# Designing a minibinder for a MerR family regulator

How can a small helical protein fit a surface that mixes charged arginines, small polar serines and tyrosines that are part ring, part hydroxyl? This site on a MerR family DNA-binding transcriptional regulator poses that problem, since polar groups stripped of water need new partners.

Target sequence: MRIGDLAAKAGVSVRSLRYYEEQGLLAATRTASGQRTYDAEAVDRVRLVQQLYAAGLASRTIAQLMPCVDAGVATAESAALLVHERDRITAQIAELEAARDRLDEVIHISEHPTPEHCPALRTDIARQHDTERRHDTARHDDIARSAA

Starting binder: SRRRERAKAKARAALERFERTGNAGALMFAYEQAADEVDDEEDWDELMRLADQFMDERDEESLEKLKRKAREFLRR

All structures and binding effects here, however plausible, are computed predictions and not measurements. Each trial makes one or more swaps in the template, the best binder so far, and only trials that improve on it are carried forward.

1. Binder D56, in helix 3, rests against target A58 and forms a salt bridge with target R60. What does D56A do? Predicted binding is about the same, so the template stays. Alanine still touches target R60, suggesting that the salt bridge adds little net benefit.

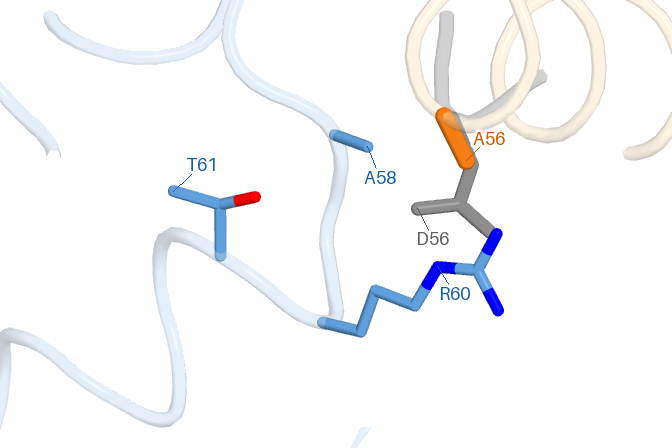
D56A near target A58, R60 and T61, with the old side chain gray, the new one orange and target residues blue. In every panel, a dashed line is a polar contact in that particular model; some don't hold up in repeat predictions, and the text doesn't count them.

2. In helix 2, binder E32 hydrogen-bonds to target S16 and the S13 backbone, while binder E42 has no steady contact. How does E32Q/E42D fare? It is predicted to be advantageous and becomes the template. Q32 lies against target S16 and Y20 and hydrogen-bonds to the latter, binder D52 gains packing against target Y19, and D42 stays unengaged. A neutral amide may be easier to bury than a carboxylate, though neither swap is tested alone.

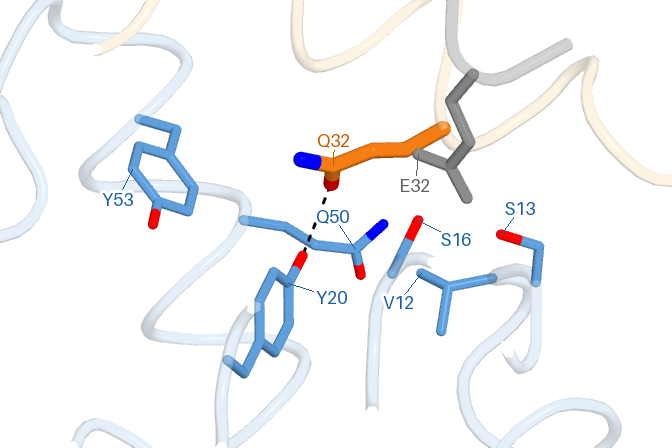
E32Q near target S13, S16 and Y20.

3. Binder G25 grazes target Y53 and A54, binder D52 hydrogen-bonds to target Y19 and S59, and binder M55 covers target Y53, G56, L57 and A58. What follows from G25D/D52E/M55D? Predicted binding is far weaker, and no reliable bound arrangement emerges. Added charge near a largely nonpolar patch and a lengthened acid at 52 could both contribute.

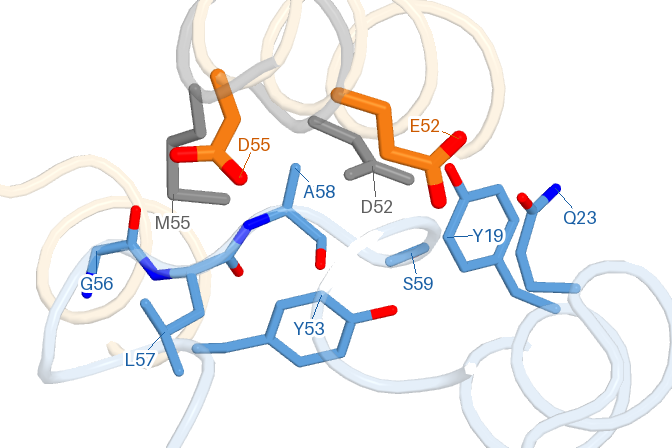
D52E/M55D laid onto the earlier design's pose, near target Y19, Y53, A58 and S59.

4. Binder loop residues N23 and R58 hydrogen-bond to the target backbone at A54 and G56, respectively, and D52 links target Y19 and S59. What about N23S/D52G/R58Q? The combination is predicted to be severely damaging, leaving the binder's placement uncertain. Glycine cannot supply the aspartate's hydrogen bonds, a plausible cause that this trial does not isolate.

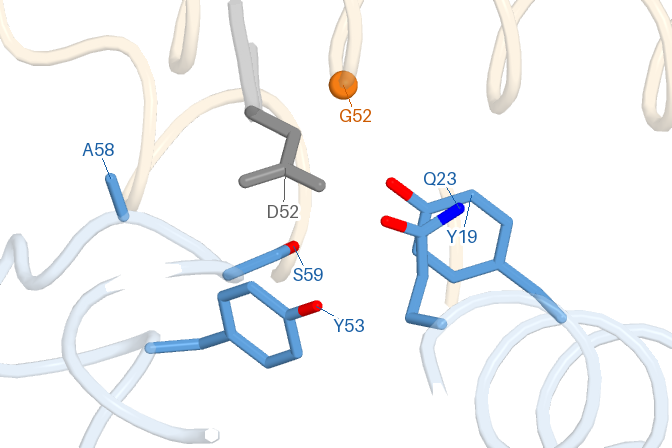
D52G near target Y19, Q23 and S59.

5. Binder Q33 hydrogen-bonds to the backbone of target G11, while L66, in binder helix 4, has no lasting contact. Does Q33E/L66F change anything? It is predicted to be tolerated, with no gain to carry forward. The hydrogen bond goes, as do binder R49's salt bridge to target E22 and binder M55's contact with target L57. New packing may compensate: binder F29 meets target A54, and binder W44 meets target S16 and Y19.

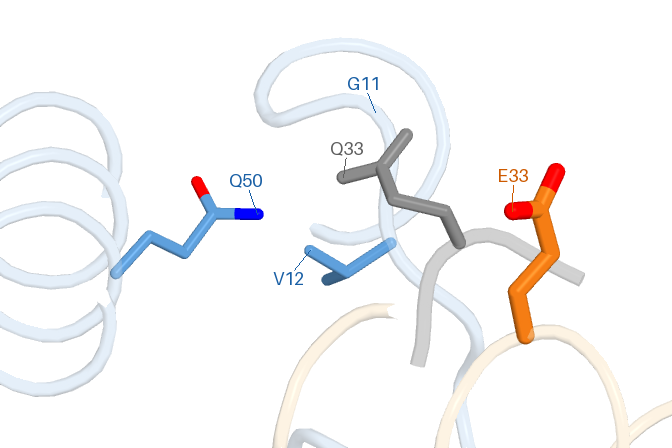
Q33E near target G11, V12 and Q50.

6. Binder D52 bonds to target Y19 and S59, and binder D56 pairs with target R60. How do two aromatic rings, D52Y/D56Y, perform? Modelled binding is much weaker, with no dependable docking. Since position 56 accepts alanine, crowding and lost bonds at 52 seem likelier causes, although tyrosine at 56 could also interfere.

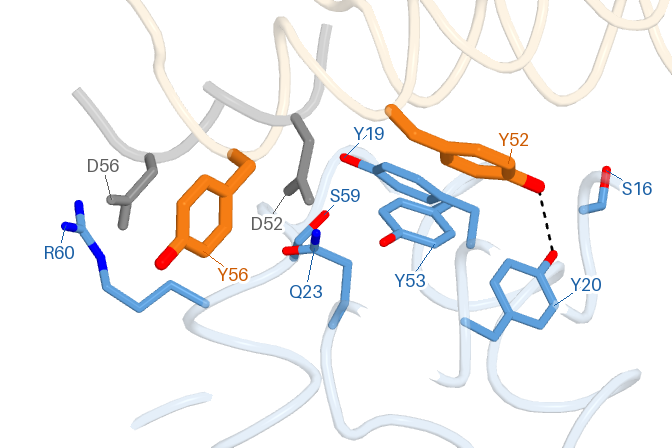
D52Y/D56Y near target Y19, S59 and R60.

7. Binder M55 lies across target Y53, G56, L57 and A58. What happens with M55R alone? The swap is predicted to be highly damaging, and no convincing complex forms. Arginine is also long and flexible, but its bulky charged tip probably suits this patch much less than methionine's nonpolar end.

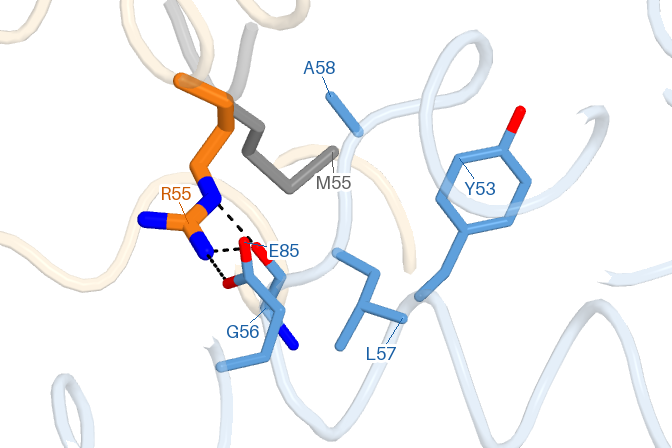
M55R near target Y53, G56, L57 and A58.

8. Binder F29 leans on target Q50, while binder G22 and A35 only brush target Q92 and S13, respectively. Where does G22I/F29G/A35F lead? Predicted binding is weaker. I22 finds no steady partner, G29 scarcely reaches target Q50, F35 only skims target S13, and binder D52 loses its packing against target Y19. Glycine at 29 may cost both contact area and helix stability, but the swaps cannot be separated.

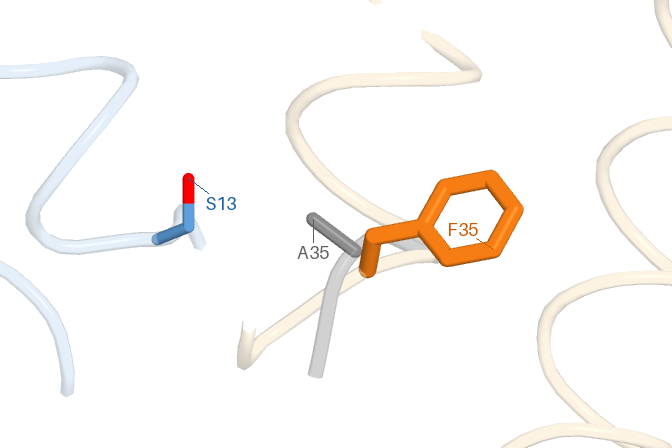
A35F beside target S13.

9. Binder A26 sits in helix 2 without a steady target contact. What is the effect of A26G? Predicted binding is essentially unchanged, and the template keeps alanine. Glycine makes no contact either. Binder D52 again loses its packing against target Y19, so that contact appears dispensable.

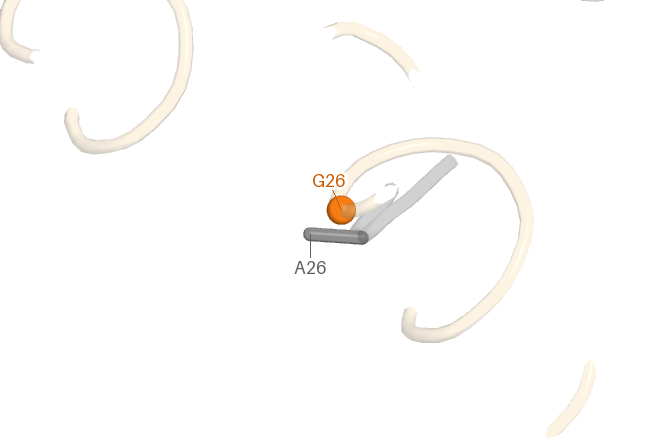
A26G, with no target residue close enough to draw.

10. Binder D52 hydrogen-bonds to target Y19 and to both the side chain and backbone of target S59. What does one extra methylene, D52E, do? It is predicted to be damaging, and the binder can no longer be placed with confidence. The charge is unchanged, so aspartate's reach and geometry are probably what this polar cluster needs.

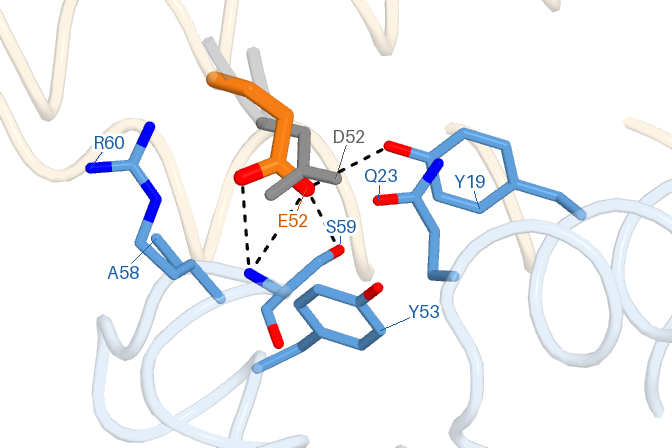
D52E near target Y19, A58 and S59.

11. Binder R58 bonds to the target G56 backbone and rests against the like-charged target R88. How does R58Q fare alone? It is predicted to be tolerated, leaving the template as it is. Glutamine still touches target R88, and relief from repulsion may offset the lost hydrogen bond. This points toward the other swaps as the source of trial 4's loss.

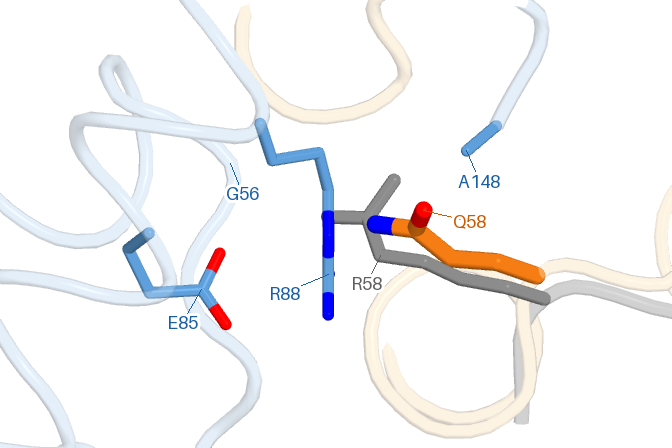
R58Q near target G56, E85 and R88.

12. Binder R49 lies against target Y19 and pairs with target E22, while D52 bridges target Y19 and S59. What comes of R49Y/D52S? Computed binding is far weaker, with no trustworthy pose. Tyrosine cannot keep the salt bridge, and serine is probably too short to replace aspartate. Either loss could matter.

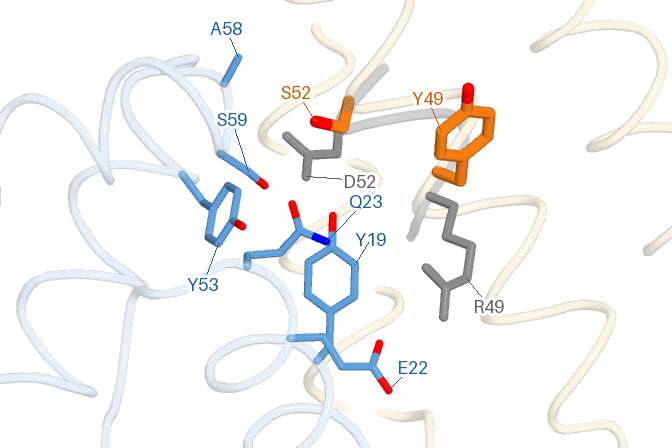
R49Y/D52S near target Y19, E22 and S59.

13. Binder E46, in helix 3, has no steady partner on the target. Does E46A matter? Predicted binding is stronger, and the swap joins the template. The contacts do not explain this: alanine makes none, and binder D52 loses its packing against target Y19. A more stable helix is one possibility.

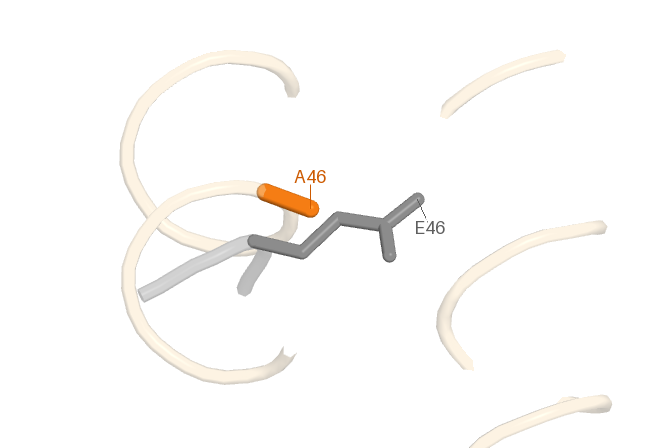
E46A, with no target residue close enough to draw.

14. Neither loop residue D40 nor helix 3 residue Q53 of the binder steadily touches the target. What does D40S/Q53E bring? The pair is predicted to be damaging. The new residues also lack steady contacts, so the cause is unclear and may lie within the binder.

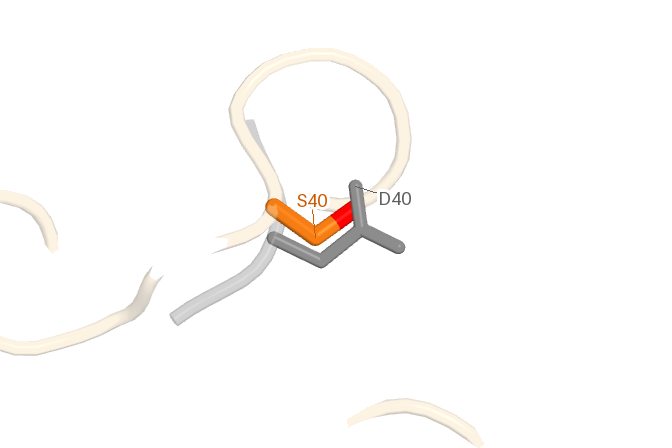
D40S, with no target residue close enough to draw.

15. The backbone of binder A35 now hydrogen-bonds to target R15. What happens with A35K? Predicted binding weakens. The bond disappears, and lysine only grazes target S13. A long, positive side chain may displace or repel the target's arginine.

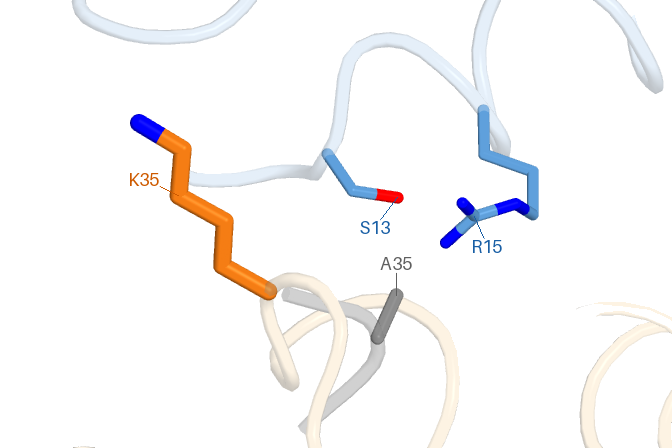
A35K near target S13 and R15.

16. In the current template, binder F29 only brushes target Q50, and binder loop residue V38 hardly meets target R15. How does F29M/V38I compare? It is predicted to be advantageous, and both swaps are kept. M29 settles against target Q50 and A54, while the I38 backbone hydrogen-bonds to target R15. Flexible methionine may fit better than a rigid ring, and isoleucine may reposition the loop, but their shares are unknown.

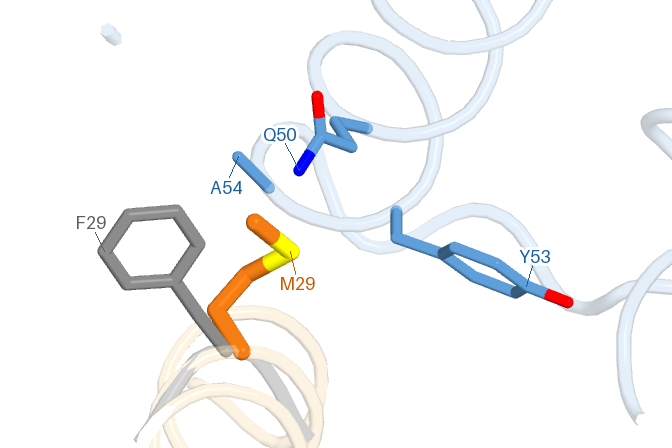
F29M, with the old binder laid onto the new pose, near target Q50, Y53 and A54.

17. Binder D39 lightly touches target R15, while binder A51 and Q53 have no steady contacts. What results from D39E/A51V/Q53E? Predicted binding is stronger, making this the template. Contacts at these positions are unchanged, but binder M55 gains packing against target Y53, perhaps through a small shift of helix 3. Q53E also appears in trial 14's weaker variant, so its own effect is unresolved.

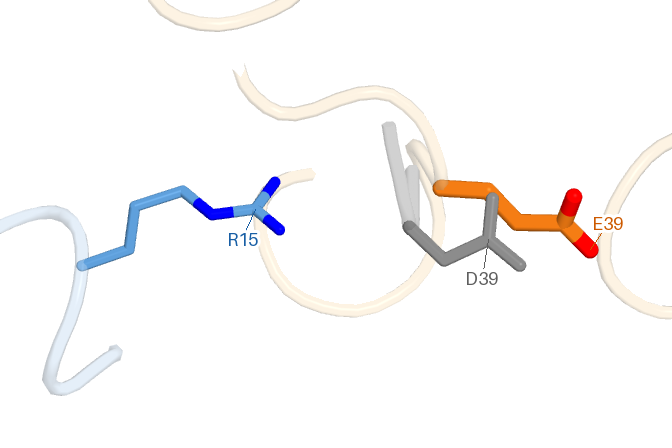
D39E beside target R15.

The best design comes from trial 17 and carries F29M/E32Q/V38I/D39E/E42D/E46A/A51V/Q53E. Its predicted binding is far stronger than the starting binder's, and its interface is modelled with confidence.

Final sequence: SRRRERAKAKARAALERFERTGNAGALMMAYQQAADEIEDEDDWDALMRLVDEFMDERDEESLEKLKRKAREFLRR

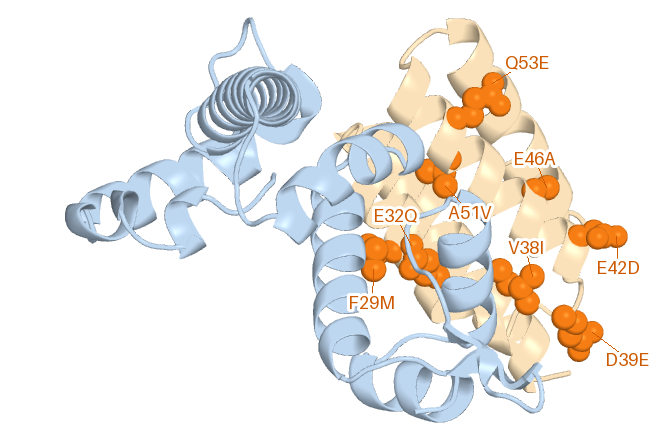
The final complex, with the target pale blue, the binder pale orange and side chains that differ from the start as orange spheres.

What does this target want from a binder? The predictions favor two anchors on binder helix 3: aspartate at 52, bonding to target Y19 and S59, and nonpolar methionine at 55, covering target Y53 and G56 through A58. Binder W44, M48 and R49 add packing around target Y19. On helix 2, the favored design places methionine at 29 against target Q50 and A54 and glutamine at 32 against target Y20, though each arrives with a second swap. Alanine at 35 and isoleucine at 38 offer their backbones to target R15.

Binder positions 56 and 58 appear more forgiving, accepting alanine and glutamine respectively, and positions outside the interface can matter, as alanine at 46 suggests. The predictions argue against replacing binder D52, even with glutamate, putting charge at 55, or placing lysine at 35.